The binder covers a largely helical surface of a DnaJ-like membrane chaperone protein from Gammaproteobacteria, where methionines lie among charged side chains beside a loop.

Target sequence: MHSLAAVISSKTGGGNWQQAQRGPTLEDACNVLGVKPTDDATTIKRAYRKLMSEHHPDKLVAKGLPPEMMEMAKQKAQEIQQAYELIKQQKGFK

Starting minibinder, 67 residues: MSDEEEKRQLIRELRKYIRKYKRAVRRGGANSLEARYFLLTIYFLYLMLQAIDEENYREIVIRLFNE

The two are predicted to dock like this:
């Protein structure tokens, strides 16, 4: 039995953007966290926490507190968190 | 570092930044840049804690804010 995604992919024939009707994939989310889809939950959770720690605002701002850096840090946290939530949903761990 | 050691470290950091946030609010209000930076730092730490302790992370942070 073939997945619907495999059938759709086999019928396009080229870099056609019309098939990109879904949001980010498990592979995309794993790339954000720097993990493999086959990694276990413990590995994925540690990668998530490490990445959050690396983008921790206190580590990024030594002096000035410009609002632009606040928004950038918030957007980065949202990107990382959204990738993590997608992986949790797709792999079924909590 | 083990998850339990990391959790303890996160709780210590949360307590530290919650105190900094409260001080910044007293000095310049909740909309001050300093207060907003500390709150964002607390948010990062909160998300990290959630990943370690999905069951109790909210209760832990609420208790830290009430100290």

All structures and binding changes described here are computed predictions, not experimental observations. Each trial mutates the parent sequence, meaning the best binder so far.

## Trial 1

How does Arg36 to Ser with Glu54 to Ala compare with the parent sequence in affinity?

Prediction: It falls far short. Arg36 lies against target Met70 and Glu54 forms a salt bridge with target Lys88, whereas the variant has no reliable placement. Either shortened side chain could be responsible.

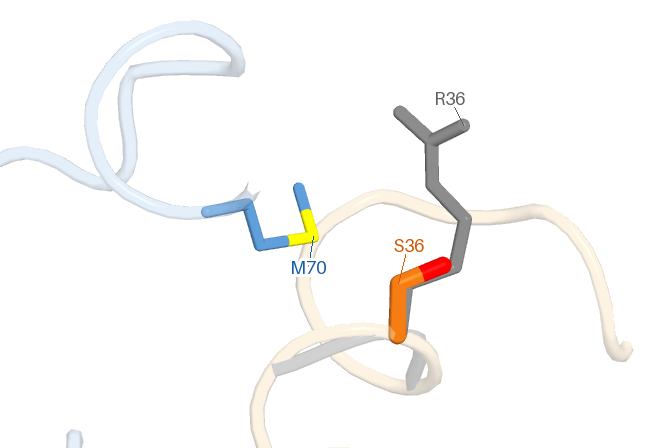
Arg36 to Ser near target Met70, overlaid on the parent's pose, with the old side chain gray, the new orange and target residues blue. Dashes in these pictures mark polar contacts in a single prediction; the text goes by what most predictions agree on, which may be fewer bonds.

## Trial 2

Is binding enhanced by Glu6 to Lys?

Prediction: No, greatly diminished. Glu6 pairs with the positive charge of target Arg49. Lysine probably repels that arginine, and no convincing complex emerges.

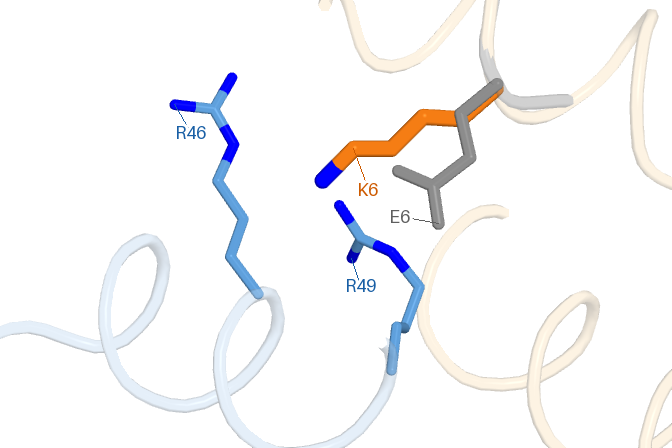
Glu6 to Lys, overlaid beside target Arg46 and Arg49.

## Trial 3

Is Tyr43 to Leu a good or bad idea for binding?

Prediction: A bad idea; binding drops sharply. Tyr43 only grazes target Ala77, yet the leucine variant cannot be placed with confidence. So slight a contact does not explain the loss.

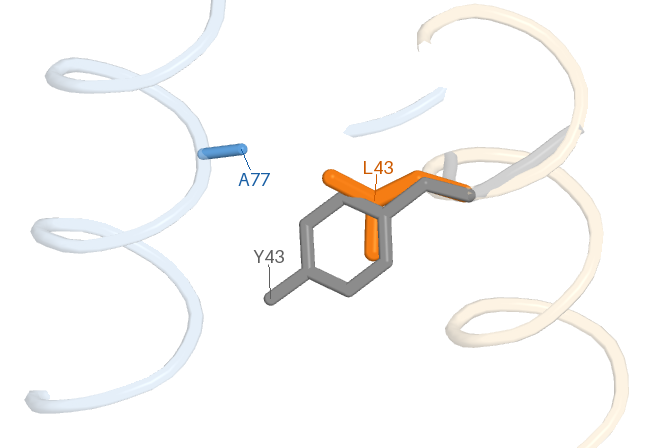
Tyr43 to Leu, overlaid beside target Ala77.

## Trial 4

Could Met48 to Glu give the binder a tighter hold?

Prediction: No, a much looser one. Met48 nestles against target Arg49, Met52 and Ser53, while the variant finds no dependable fit. Burying a charge probably costs more than the nearby arginine repays.

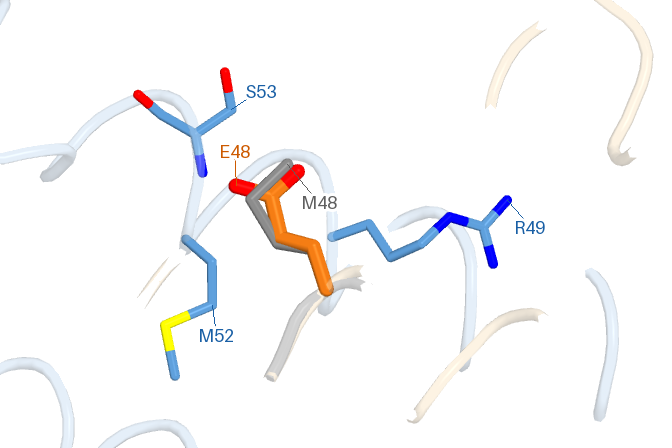
Met48 to Glu, overlaid beside target Arg49, Met52 and Ser53.

## Trial 5

Will the target be bound less tightly after Tyr37 to Arg and Leu45 to Tyr?

Prediction: Yes, far less tightly. Tyr37 rests on target Val61, Leu65 and Met70 and hydrogen-bonds to the target's Pro66 backbone, while Leu45 meets target His56. The variant's position is uncertain, perhaps through lost aromatic packing at 37, crowding at 45, or both.

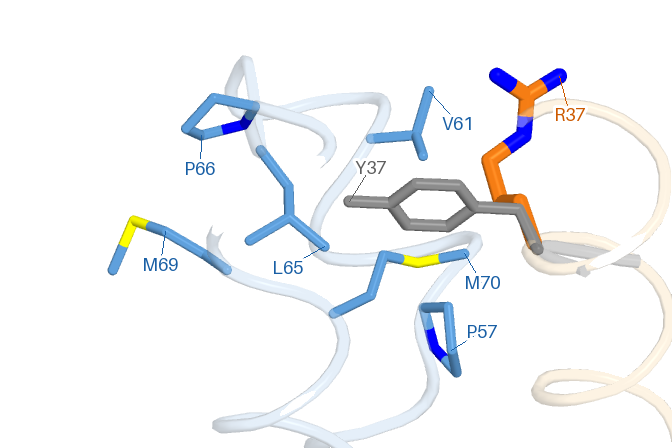
Tyr37 to Arg among target residues including Val61, Leu65, Pro66 and Met70.

## Trial 6

What do Glu54 to Phe and Ile62 to Arg do to affinity?

Prediction: They raise it. Binder loop position 54 trades its salt bridge with target Lys88 for packing against target Lys94, whose hydrocarbon stem may suit a ring. Position 62, in the binder's third helix, has no lasting target contact before or after. Neither mutation is isolated, and both are carried forward.

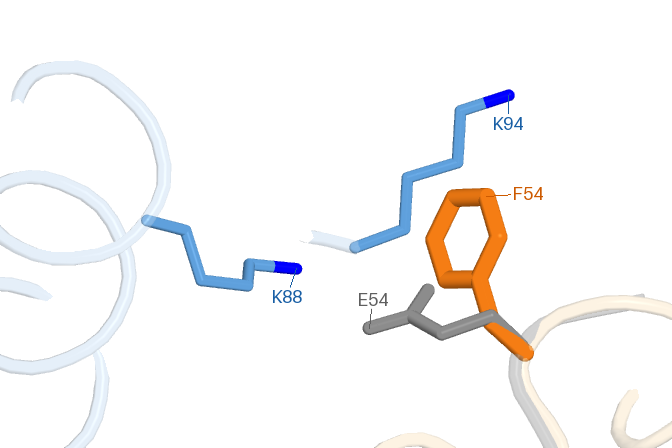
Glu54 to Phe beside target Lys88 and Lys94.

## Trial 7

How does Leu39 to Val with Tyr43 to Phe measure up to the parent sequence?

Prediction: It binds much more weakly. In this parent, Leu39 touches target Leu4 and Tyr43 touches target Ile8, but the variant has no clear docking position. Valine's shorter reach or the missing hydroxyl could matter.

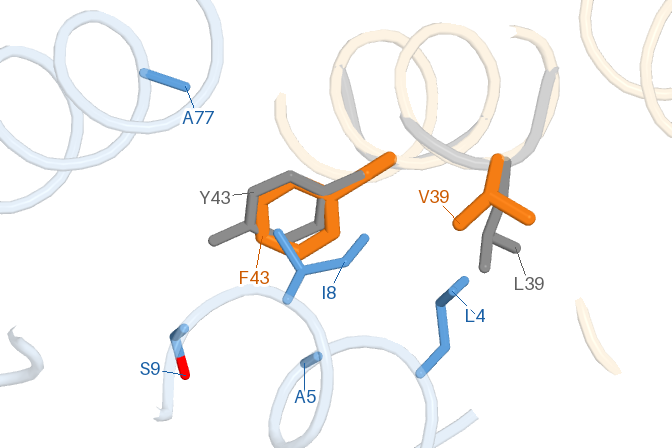
Tyr43 to Phe and Leu39 to Val, overlaid near target Leu4, Ile8 and Ala77.

## Trial 8

Does Thr41 to Ala enhance binding?

Prediction: Yes, binding is enhanced. Thr41 presses against target His56, whereas Ala41 hydrogen-bonds to it through the backbone. The smaller side chain may let the histidine approach the main chain. Ala41 joins the parent sequence.

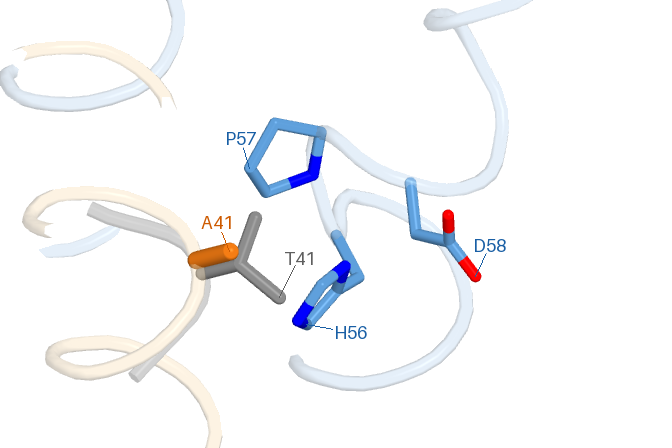
Thr41 to Ala beside target His56, Pro57 and Asp58.

## Trial 9

Met48 to Arg with Phe54 to Glu: good or bad for binding?

Prediction: Bad; affinity falls steeply. Met48's contacts with target Arg49, Met52 and Ser53, and Phe54's with target Lys94, give way to an unresolved complex. Together with trial 4, this suggests that position 48 tolerates charge poorly, though the reversal at 54 may contribute.

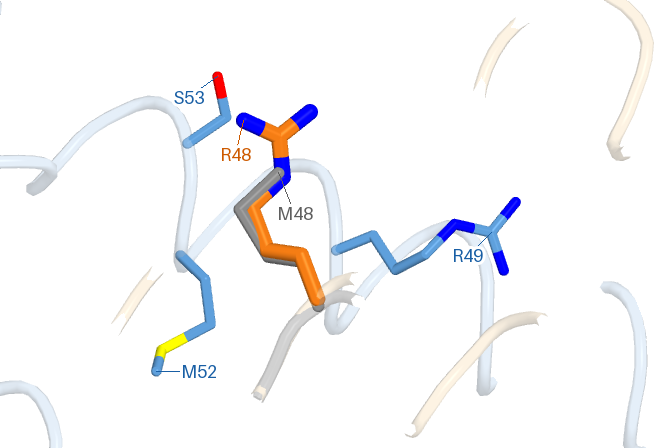
Met48 to Arg, overlaid beside target Arg49, Met52 and Ser53.

## Trial 10

Could Leu47 to His tighten the hold on the target?

Prediction: No, the hold stays similar. Histidine keeps leucine's contacts with target Met52 and Gln81, so this partly polar spot seems to accept either. Binder Phe44 loses touch with target Ala73. Leu47 stays.

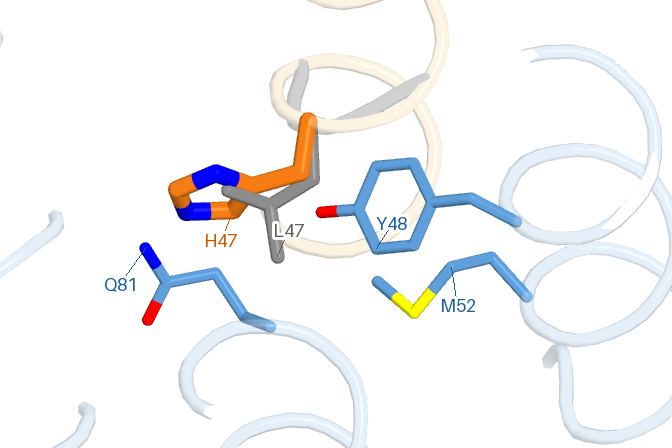
Leu47 to His beside target Tyr48, Met52 and Gln81.

## Trial 11

Will the target be held less tightly after Leu47 to Trp?

Prediction: Yes, much less tightly. Leucine and histidine both fit against target Met52 and Gln81, but tryptophan yields no trustworthy arrangement. Its double ring is probably too bulky.

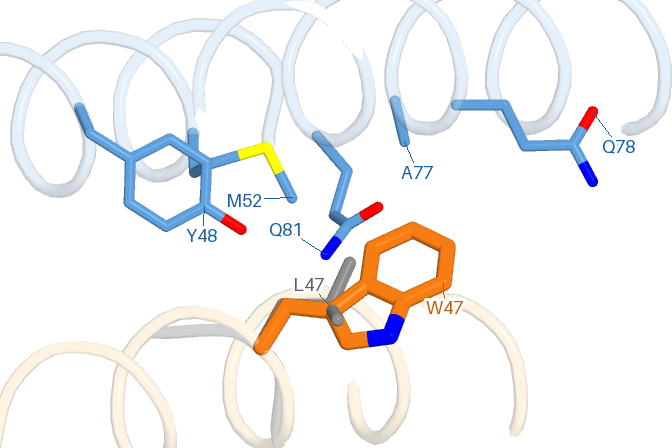
Leu47 to Trp among target residues including Met52, Ala77 and Gln81.

## Trial 12

What does Ala41 to Asn do to affinity?

Prediction: It leaves it about the same. Asparagine keeps the backbone bond to target His56, adds packing and another hydrogen bond there, and bonds to the target's Asp58 backbone. Binder Tyr37 and Leu39 also gain contacts. The cost of stripping water from the amide may cancel these gains. Ala41 stays.

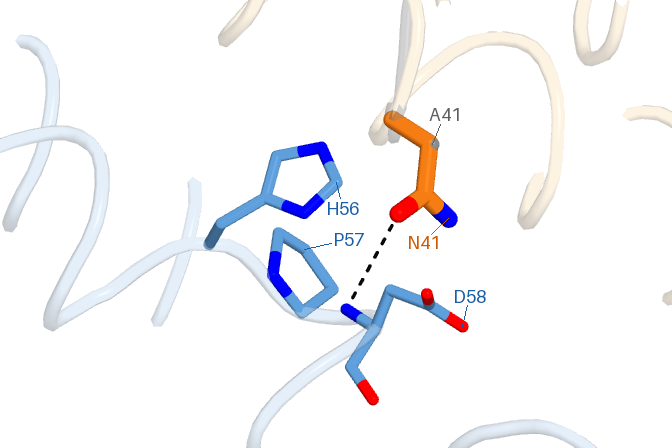
Ala41 to Asn beside target His56, Pro57 and Asp58.

## Trial 13

How does Glu13 to Arg compare with the parent sequence in affinity?

Prediction: It outperforms the parent. Glu13 sits near the like charge of target Asp58, and arginine turns that probable repulsion into a salt bridge. Binder Tyr37 also gains a hydrogen bond to the target's Val61 backbone and contacts with target Lys63 and Gly64. Arg13 is carried forward.

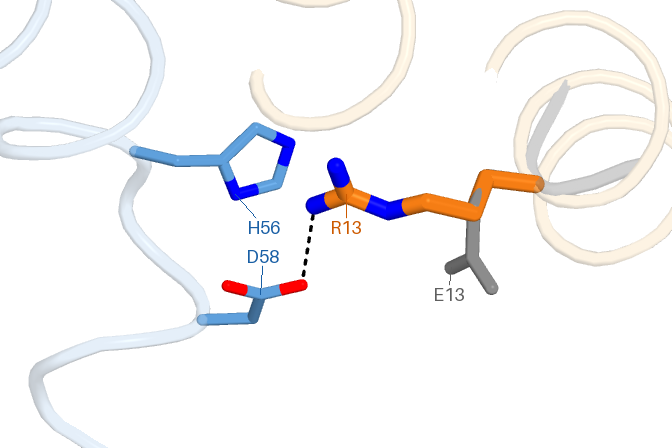
Glu13 to Arg beside target His56 and Asp58.

## Trial 14

Is binding enhanced by Ala51 to Ser?

Prediction: No, essentially unaltered. Both small residues fit against target Tyr48 and Tyr84. Serine swaps packing against target Arg49 for a hydrogen bond to it, apparently an even trade. Ala51 stays.

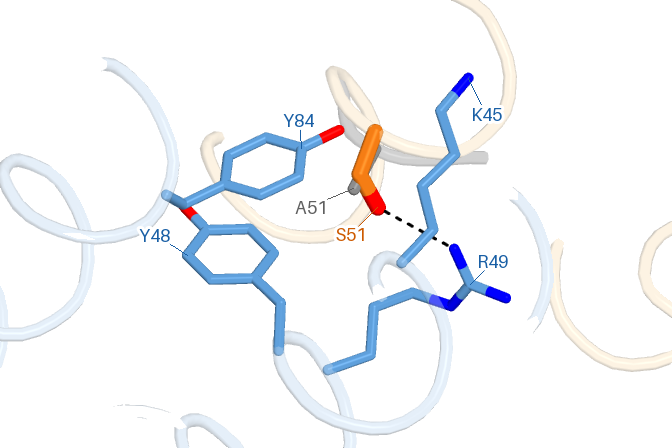
Ala51 to Ser beside target Lys45, Tyr48, Arg49 and Tyr84.

## Trial 15

Is Arg58 to Glu a good or bad idea?

Prediction: Neither, really; binding holds steady. Neither residue at this third-helix position keeps a contact with the target, which may be why reversing the charge matters little. Arg58 stays.

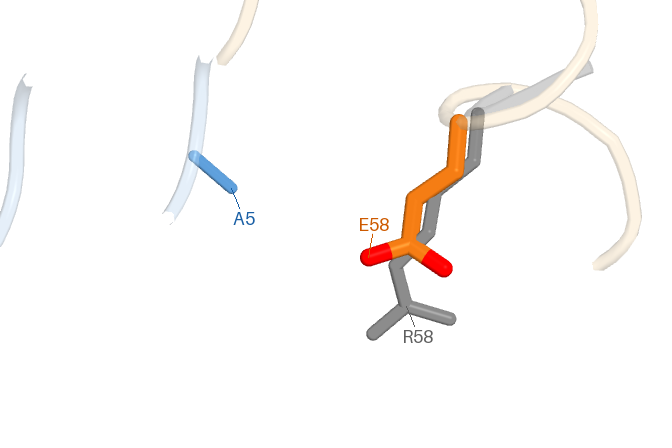
Arg58 to Glu, shown with target Ala5.

## Trial 16

Could Tyr43 to Met give a tighter hold?

Prediction: No, a far looser one. Tyrosine lies against target Ala77, while methionine meets target Lys74 instead. Binder Tyr37 also loses its bond to the target's Val61 backbone and its contacts with target Ala62 and Lys63. Tyr43 may therefore help seat the whole helix.

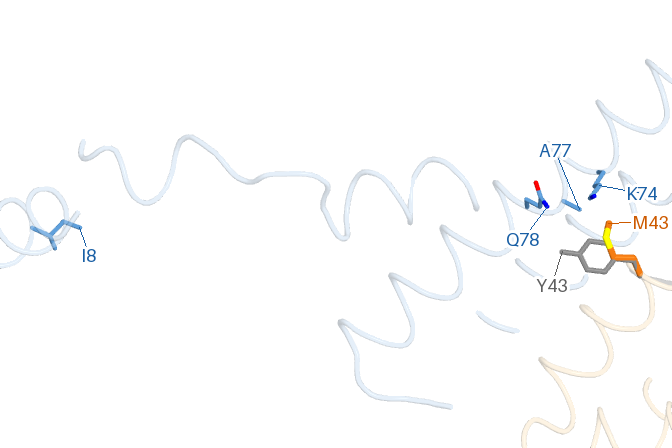
Tyr43 to Met with target Ile8, Lys74, Ala77 and Gln78.

## Trial 17

Will the target be bound less tightly after Leu45 to Asp and Phe65 to Trp?

Prediction: No, about equally tightly. Asp45 hydrogen-bonds to target His56 where leucine packed, and position 65 has no stable target contact either way. Binder Arg13 and Tyr17 gain contacts with that histidine, but Ala41 loses its bond to it, Arg13 its salt bridge, and Tyr37 its contact with target Gly64. These shifts seem to balance, and neither mutation is kept.

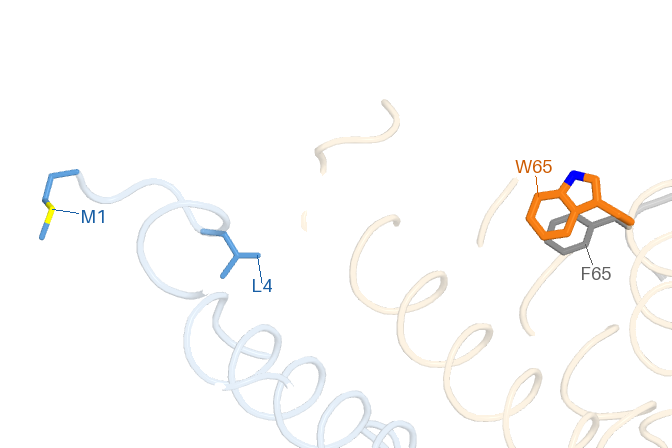
Phe65 to Trp, shown with target Met1 and Leu4.

## What the target wants

The best design carries Glu13 to Arg, Thr41 to Ala, Glu54 to Phe and Ile62 to Arg. It is predicted to bind far better than the start, with a confidently modelled interface.

Final sequence: MSDEEEKRQLIRRLRKYIRKYKRAVRRGGANSLEARYFLLAIYFLYLMLQAIDFENYREIVRRLFNE

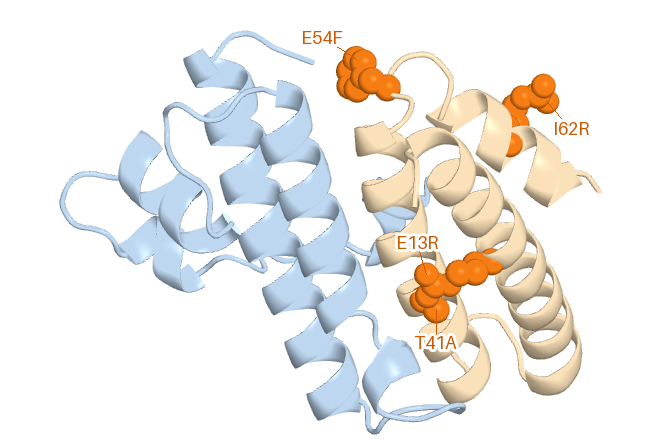
The final complex, with the target pale blue, the binder pale orange and the mutated side chains as orange spheres.

The predictions favor a largely hydrophobic face on the binder's second helix. Leu40, Phe44, Leu47 and Met48 cover the patch around target Met52, Pro57 and Ala77, while Tyr37 lies along the target's loop. Leu40 and Phe44 are never mutated, so their importance rests on contacts alone. Position 43 favors tyrosine, 41 alanine or asparagine over threonine, and 47 a medium-sized side chain. Alanine and serine serve equally at 51, and Phe54 is favored in company with Arg62.

Around this face, the predictions favor complementary charges: binder Asp3 and Glu6 near target Arg46 and Arg49, and binder Arg13 opposite target Asp58. They argue against lysine at 6, charge at 48, tryptophan at 47 and replacing Tyr43. Extra hydrogen bonds alone do not ensure better predicted binding.